Designing a minibinder against TsaB

The target was TsaB from Chitinophagaceae, the type 1 dimerization subunit of the tRNA (adenosine(37)-N6)-threonylcarbamoyltransferase complex.

Target sequence: MALILSIDTATERAVVCMGDDEKIIYFTENADQKSHASFVQPAIEAMVRETGIALLQVDAIAVSIGPGSYTGLRVGLASAKGIAYALNKPLIALNTLDVMAKNAILQFRQEDLLYCPMIDARRMEVFTAVYNASLENIYPAAAVVLTENTFQEFSNKDILFFGSGMPKWKAAANRPNARYTTVSHIHEGLNTLAINKFHEKEFADVAYAEPYYIKSFYTKAATK

Starting minibinder: EDDDDEDEDEEEEEELMEFLEALAKVLIRFMKAQVREAGGDEDEEEIEEELSRRLRILIYILFPDVLDDDEIEELFEFIEEEA

Backbone model:
């Protein structure tokens, strides 16, 4: 039995959830990326109020550490580090693309489908990876410049594309058999991966945990 | 569009700082309650000393890339005055 508070503010949809092992006790979402900072504390307060479970009772704090939005990642990680330190609880760091893929895998449960989470980046780039239904990397996480030739090596495979970068990809792609979706439940994969790391005792250092920033091949730092 | 991105970055950093200050206040109130409950009948000075030690570490955890030691002390004093 593991009570885990999980926080994901890395992309356009944020979630705060509490699971008792695989059972989701509470979750709430925020779809306005600019308000993730004002969302997290009220969400945790509502969780405590509605469940009657005090934060001191949780066994660990989990958080998506990236890739993702710079500000969103700092909001989530600061919340998780602060709570973990204040409560003297383990901290679990999760890769955002892994979480997104697991959410989709649990929703669609198709063994022959590939899963491609995409996080919007600058210009025609996304942070992305390709997973099979067992959450194995088929294409490792990277910042990818999107062209109509992107992922042609998978042209004979059914790939499900989703995430904040998916509309950018859909607009650029000319793949007649691509599948595009919005994943409905963004808390189930988050909780599942957190539980796995908790039982494996795979914890991050509360003082030194940092957001995972994938460097794009080139940023527009010198834009004028 | 690129100039707009620079303006949004400044607003995002200000919003992030406001978020971190608000988070610190909430966690400080929680930690004060825990330290006082665990202290029971102990001397008020001992409770305040333990609380100060924990609060400094918390602030360092929340603001590691933004504040030096002097700025952390200023933030700590500001937060104590609010609490």
């Amino acid at each position: 039995m593991a009570l885990i508070l999980s926080i994901d503010t890395a992309t356009e949809r944020a979630v705060v959830c509490m699971g008792d092992d695989e059972k989701i006790i509470y979750f709430t979402e925020n779809a306005d990326q600019k308000s993730h900072a004002s969302f997290v504390q009220p969400a945790i307060e509502a969780m405590v109020r509605e469940t009657g479970i005090a934060l001191l009772q949780v066994d660990a704090i989990a958080v998506s550490i990236g890739p993702g939005s710079y500000t969103g990642l700092r909001v989530g990680l600061a919340s998780a580090k602060g709570i973990a330190y204040a409560l003297n609880k383990p901290l679990i760091a999760l890769n955002t693309l892994d979480v997104m893929a697991k959410n989709a895998i649990l929703q669609f449960r198709q063994e022959d489908l590939l899963y491609c989470p995409m996080i919007d980046a600058r210009r025609m780039e996304v942070f992305t990876a390709v997973y099979n239904a067992s959450l194995e990397n088929i294409y490792p996480a990277a910042a990818v410049v999107l062209t109509e030739n992107t992922f042609q090596e998978f042209s004979n495979k059914d790939i499900l594309f989703f995430g904040s970068g998916m509309p950018k990809w859909k607009a650029a792609a000319n793949r007649p058999n691509a599948r595009y979706t919005t994943v409905s439940h963004i808390h189930e994969g988050l909780n599942t991966l957190a539980i796995n790391k908790f039982h494996e005792k795979e914890f991050a250092d509360v003082a030194y945990a940092e957001p995972y920033y994938i460097k794009s091949f080139y940023t527009k730092a010198a834009t004028k | 569009e690129d100039d707009d991105d620079e303006d949004e970055d400044e607003e995002e950093e200000e919003e992030l700082m406001e978020f971190l200050e608000a988070l610190a206040k909430v966690l400080i109130r929680f930690m004060k309650a825990q330290v006082r409950e665990a202290g029971g009948d102990e001397d008020e000075e001992e409770i305040e000393e333990e609380l100060s030690r924990r609060l400094r570490i918390l602030i360092y955890i929340l603001f590691p890339d933004v504040l030096d030691d002097d700025e952390i002390e200023e933030l700590f004093e500001f937060i104590e005055e609010e609490a």

Binding was never measured, and every structure and outcome here came from a predictive model.

Trial 1. Ala22→Asn and Glu37→Gln, both in the binder's first helix, increased predicted affinity. Residue 22 only grazed target Gln41 before and after, and residue 37 had no lasting contact, so the interface offered no clear explanation. Both swaps entered the running best.

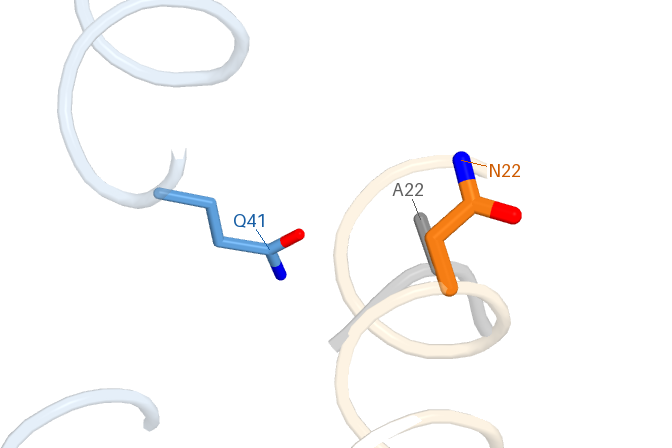
Ala22→Asn beside target Gln41, with the old side chain gray, the new one orange and target residues blue. Each close-up shows one of several predicted models, with close polar atoms joined by dashes; some don't hold up in repeat predictions, and the text doesn't count them.

Trial 2. Leu23→Phe with Gln34→Tyr, in the same helix, scored below the running best. Residue 23 moved from target Ala78 to Ser79 and Ile83. Tyr34 packed against and hydrogen-bonded to target Asn88, but binder Arg54 lost a hydrogen bond involving the backbone at target Tyr85. Neither swap could be blamed alone, and the pair was dropped.

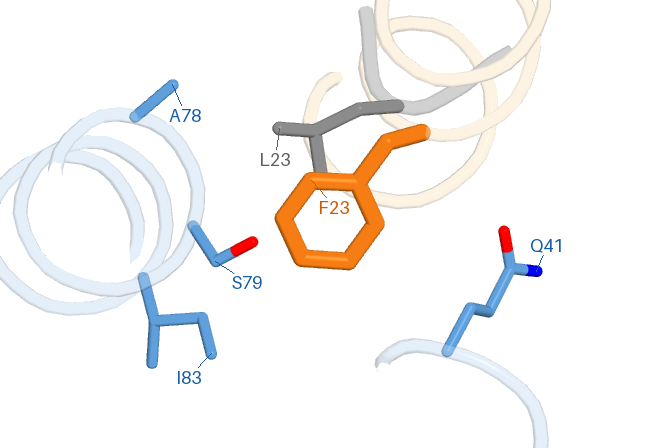
Leu23→Phe with target Gln41, Ala78, Ser79 and Ile83.

Trial 3. Phe19→Met and Leu27→Tyr were expected to reduce affinity sharply, and the model could not place the binder reliably. Along the first helix, Phe19 had covered target Ala37 and Val75, and Leu27 had lain against Gly82, Ile83 and Ala86. A tyrosine may have been too bulky for that close approach, though losing the ring at 19 could also have mattered.

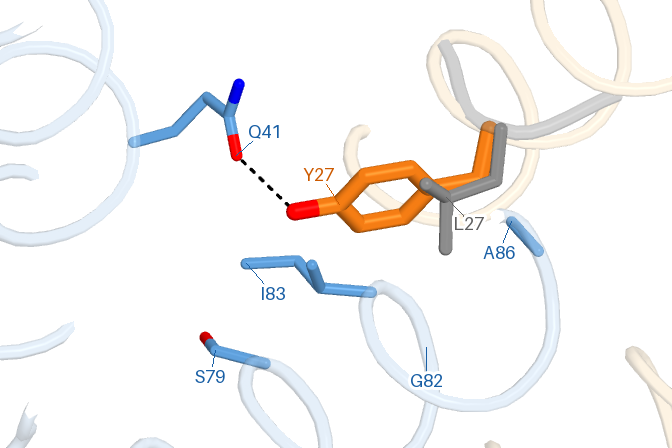
Leu27→Tyr with target Gly82, Ile83 and Ala86.

Trial 4. Ile28→Lys, Phe30→Leu and Gln34→Tyr together raised predicted affinity. Residue 28 stayed off the target, and Leu30 only brushed target Leu55 and Leu87, where phenylalanine had packed against Leu56, Ala86 and Leu87. Tyr34, reaching further than glutamine, covered Leu56 and Leu87 and hydrogen-bonded to Asn88. The smaller residue at 30 may have made room for it, but no swap was isolated. All three were carried forward.

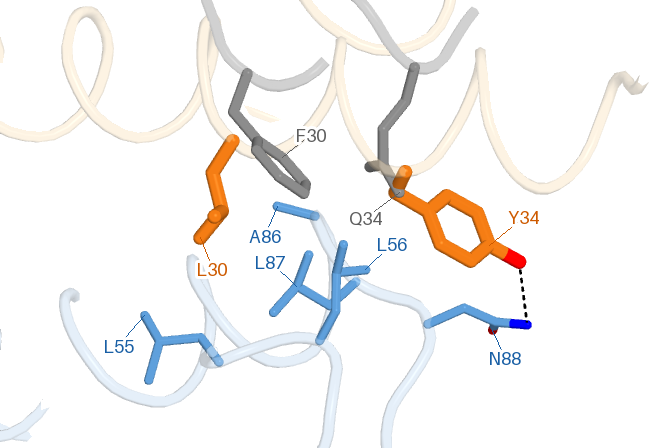
Gln34→Tyr and Phe30→Leu with target Leu55, Leu56, Ala86, Leu87 and Asn88.

Trial 5. With Leu27→Val and the second-helix swap Arg54→His, predicted affinity hardly moved. The shorter valine kept target Gly82 but lost Ile83, while histidine retained the packing on target Tyr85 and added a hydrogen bond to it. The binder shifted, and gains and losses perhaps cancelled. The running best stood.

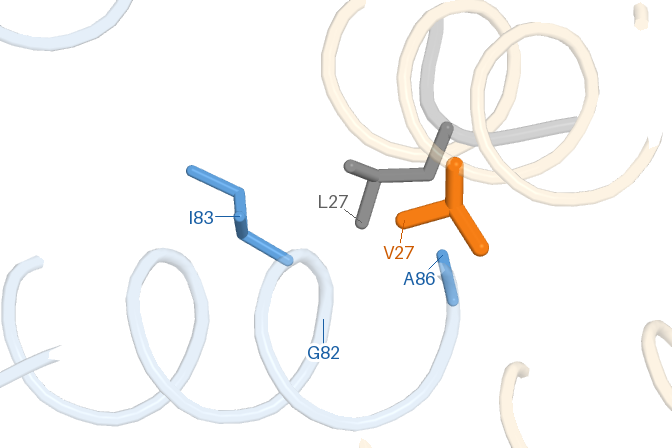
Leu27→Val with target Gly82, Ile83 and Ala86.

Trial 6. Phe19→Tyr and Ile57→Thr scored level with the running best. Tyr19 kept target Ala37 and Val75, reached Gln41 and hydrogen-bonded to Ser79, which binder Leu23 no longer touched. Thr57, in the second helix, still leaned on target Tyr85. Both swaps seemed tolerated, but neither was kept.

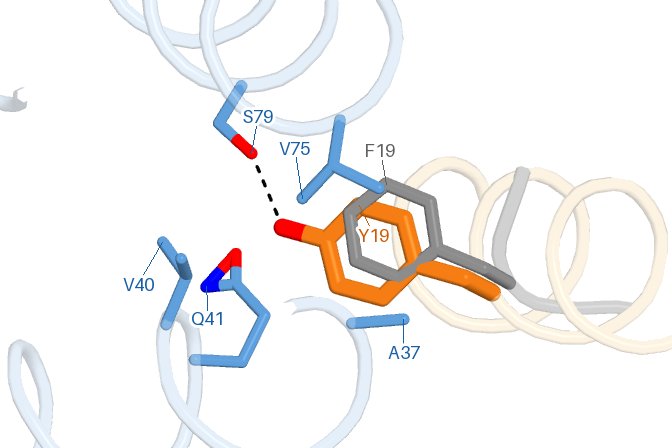
Phe19→Tyr with target Ala37, Gln41, Val75 and Ser79.

Trial 7. Glu1→Gly, Phe19→Tyr and Met31→Lys lowered predicted affinity steeply, leaving no dependable binding arrangement. Tyr19 had just been tolerated, and Glu1, at the chain's tip, had only skimmed target Arg123. That suggested Lys31 as the cause, since it put a charge where methionine had packed against target Tyr85 and Ala86.

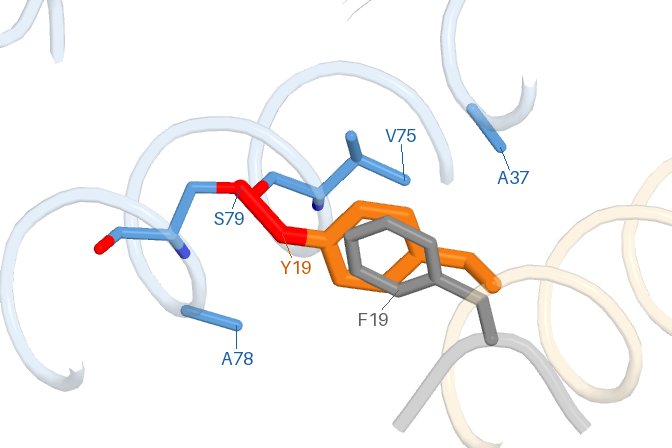
Phe19→Tyr with target Ala37, Val75, Ala78 and Ser79.

Trial 8. Glu12→Thr, Leu27→Trp and Ala33→Phe, all in the first helix, scored far below the running best, with no credible placement. Glu12 and Ala33 had made only glancing contact with target Thr71 and Leu56, respectively, whereas Leu27 had sat on Gly82 and Ile83. Glycine lets a neighboring helix come close, so tryptophan, like tyrosine earlier, probably lacked room.

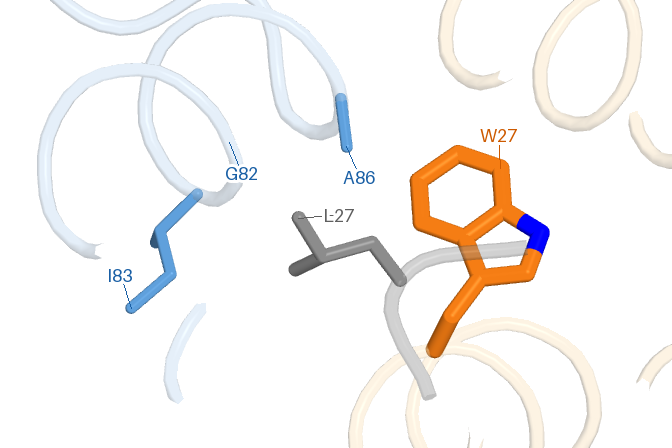
Leu27→Trp with target Gly82, Ile83 and Ala86.

Trial 9. Glu1→Leu, Leu16→Met and Gln37→Glu left predicted affinity essentially unchanged. In the first helix, flexible Met16 extended leucine's contact with target Arg74 to Thr71 and Val75. Leu1 stayed off the target, and residue 37 still just grazed Leu56. The wider contact brought no net benefit, and nothing was retained.

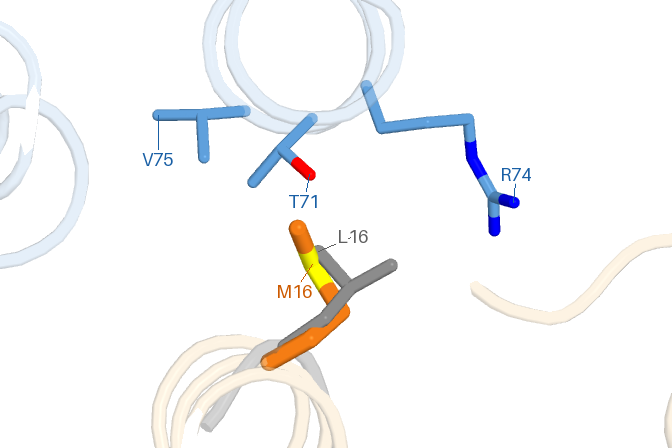
Leu16→Met with target Thr71, Arg74 and Val75.

Trial 10. Phe19→Lys, Gln37→Leu and Leu58→Val produced a large decrease in predicted affinity, and the complex could not be modelled with confidence. Gln37 had been peripheral, and valine preserved the nonpolar character of Leu58, which had rested on target Tyr85 from the second helix. The likeliest problem was a charged lysine replacing the ring over target Ala37 and Val75.

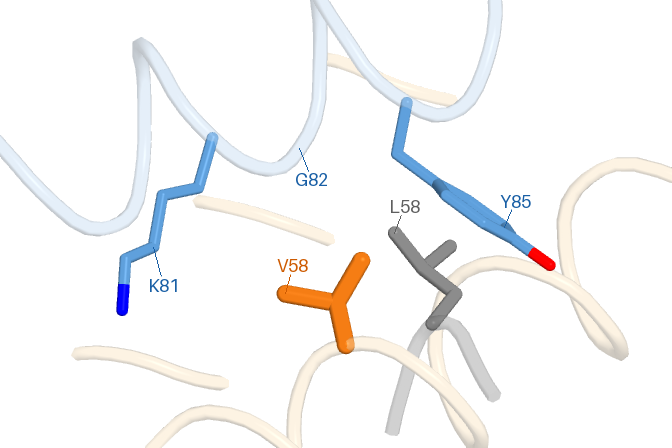
Leu58→Val with target Lys81, Gly82 and Tyr85.

Trial 11. Leu16→Asp with Leu58→Gln was expected to reduce affinity greatly. Asp16 lost leucine's contact with target Arg74 and formed no salt bridge despite its opposite charge. Gln58 still met target Tyr85, but the binder shifted, pulling Leu23 off target Ala78 and Ser79, and Leu27 off Ile83. Polar groups at these two packing positions may have unsettled the fit.

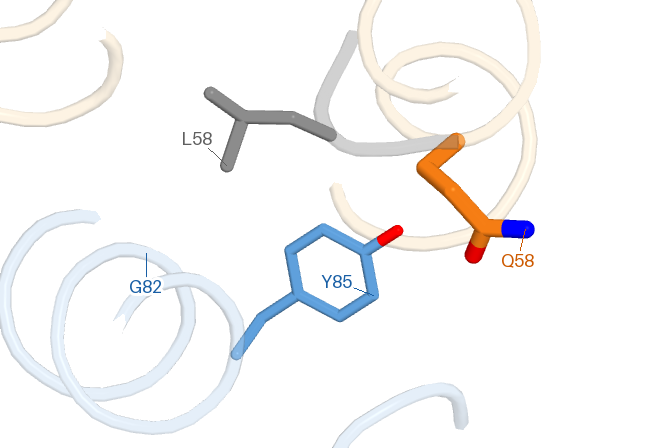
Leu58→Gln with target Gly82 and Tyr85.

Trial 12. Asp3→Ala, Met31→Glu and Ile61→Leu scored well below the running best. Residue 3 touched the target in neither form. Glu31 kept target Ala86 but lost Tyr85. In the second helix, Leu61 held Tyr85 and reached Ala207, but gave up isoleucine's packing and backbone hydrogen bond with Lys81. A charge at 31 was again suspect, though the change at 61 could have contributed.

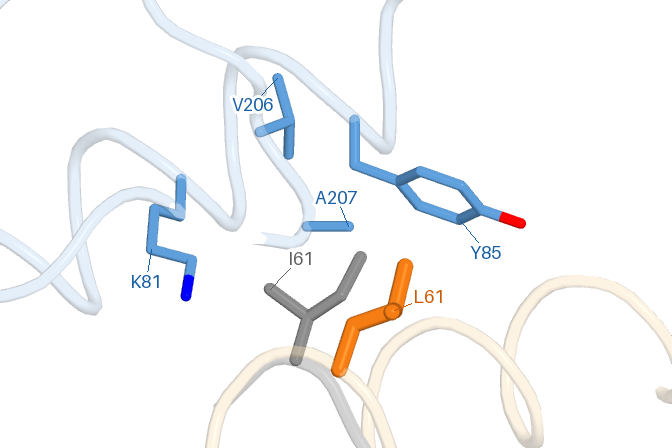
Ile61→Leu with target Lys81, Tyr85, Val206 and Ala207.

Trial 13. Leu16→Phe and Arg54→Asp made little difference to predicted affinity. Phe16 added target Val75 to the Arg74 contact, while the short Asp54 lost touch with Tyr85. As the binder shifted, its Leu62 took over from Ile61 against target Lys81 and Tyr85, possibly compensating. The running best was unchanged.

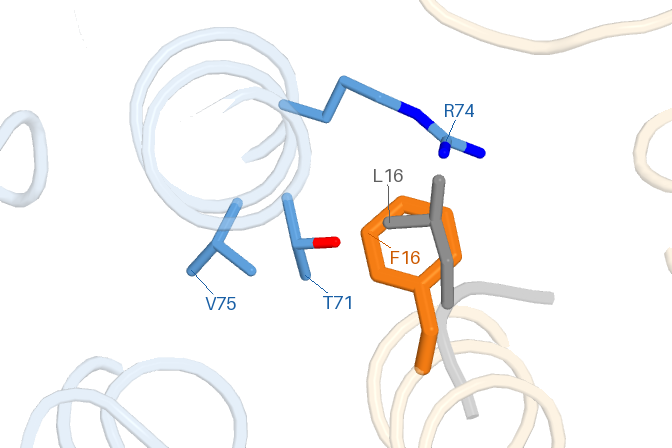
Leu16→Phe with target Thr71, Arg74 and Val75.

Trial 14. Leu23→Phe with Leu58→Val was expected to enhance affinity. Phe23 met the same target residues as leucine had, Gln41, Ala78 and Ser79, and Val58 stayed on Tyr85. The binder shifted, however, so that its Glu11 formed a salt bridge with target Lys34 and its Glu15 engaged Ser35 and Ser38, while Leu16 left target Arg74. Each swap had appeared earlier in a poorer design, so context seemed to matter, with the smaller valine perhaps accommodating the larger ring. Both joined the running best.

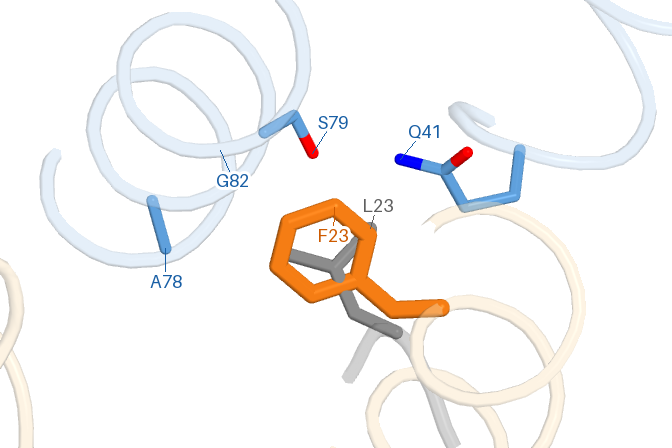
Leu23→Phe with target Gln41, Ala78, Ser79 and Gly82.

Trial 15. Glu46→Gln and Ile61→Arg, both in the second helix, decreased predicted affinity. Residue 46 remained away from the target. Ile61 had by then only skimmed target Ala207, and the longer arginine reached Tyr208, while binder Asn22 lost its packing on target Gln41. These small changes did not clearly explain the decline.

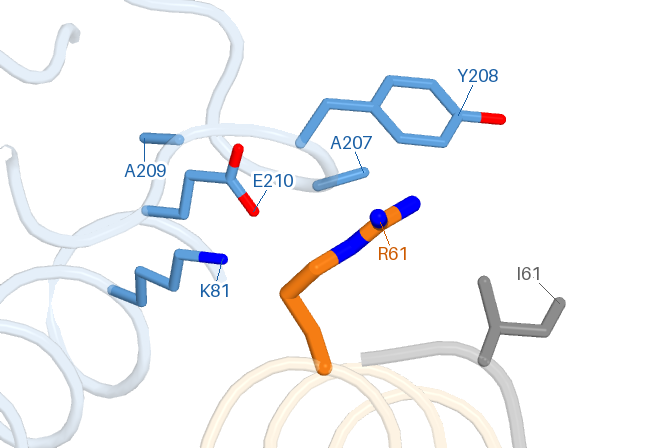
Ile61→Arg with target Lys81, Ala207, Tyr208 and Glu210, the old binder overlaid on the new pose.

Trial 16. Val58→Ile with Ile61→Arg scored below the running best. Ile58 added target Ala78 and Lys81 to its Tyr85 contact, and Arg61 again lay against Tyr208. Arginine was common to this decline and the previous one, suggesting that a long, charged side chain suited position 61 poorly. Neither swap was kept.

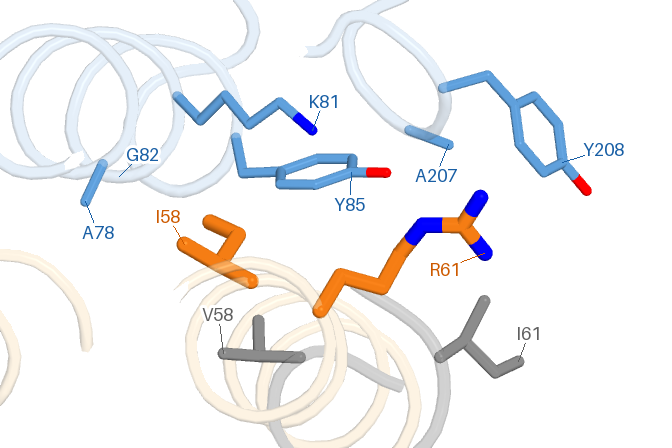
Val58→Ile and Ile61→Arg with target Ala78, Lys81, Tyr85 and Tyr208, the old binder overlaid on the new pose.

The best design overall came from trial 14. It carried Ala22→Asn, Leu23→Phe, Ile28→Lys, Phe30→Leu, Gln34→Tyr, Glu37→Gln and Leu58→Val, and it scored far above the start, with a confidently predicted interface.

Final minibinder: EDDDDEDEDEEEEEELMEFLENFAKVLKRLMKAYVRQAGGDEDEEEIEEELSRRLRIVIYILFPDVLDDDEIEELFEFIEEEA

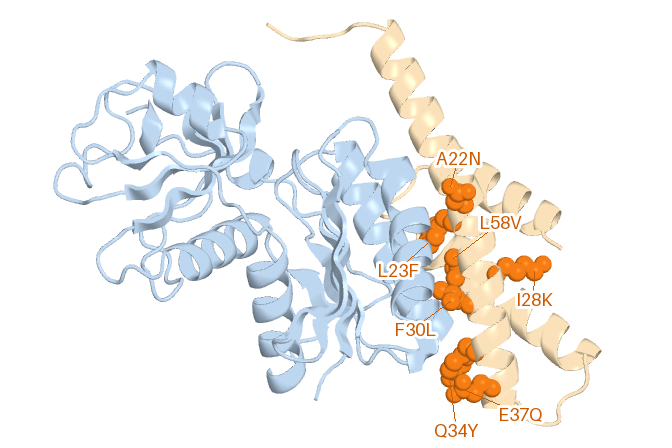
The final complex, with the target pale blue, the binder pale orange and side chains that differ from the start as orange spheres.

The predictions favored a nonpolar stripe along the binder's first helix. It had an aromatic ring at 19 over target Ala37 and Val75, phenylalanine at 23 over Ala78 and Ser79 when paired with Val58, a modest aliphatic side chain at 27 against Gly82, and methionine at 31 on Ala86. Leu30 and Tyr34 together covered the patch around target Leu87, with a hydrogen bond to Asn88.

From the second helix, binder Ile57, Val58 and Leu62 gathered around target Tyr85, while Phe63, Val66 and Leu67 in the following loop covered Ala78. Salt bridges bordered this core, joining binder Glu11, Arg29 and Glu71 to target Lys34, Glu45 and Arg74, respectively. Position 54 tolerated varied side chains, and position 16 accepted several nonpolar ones.

The predictions disfavored designs with large rings at 27, charges at 19 or 31, arginine at 61, or polar residues at both 16 and 58. Because swaps always came in groups, these preferences remained inferences about individual positions.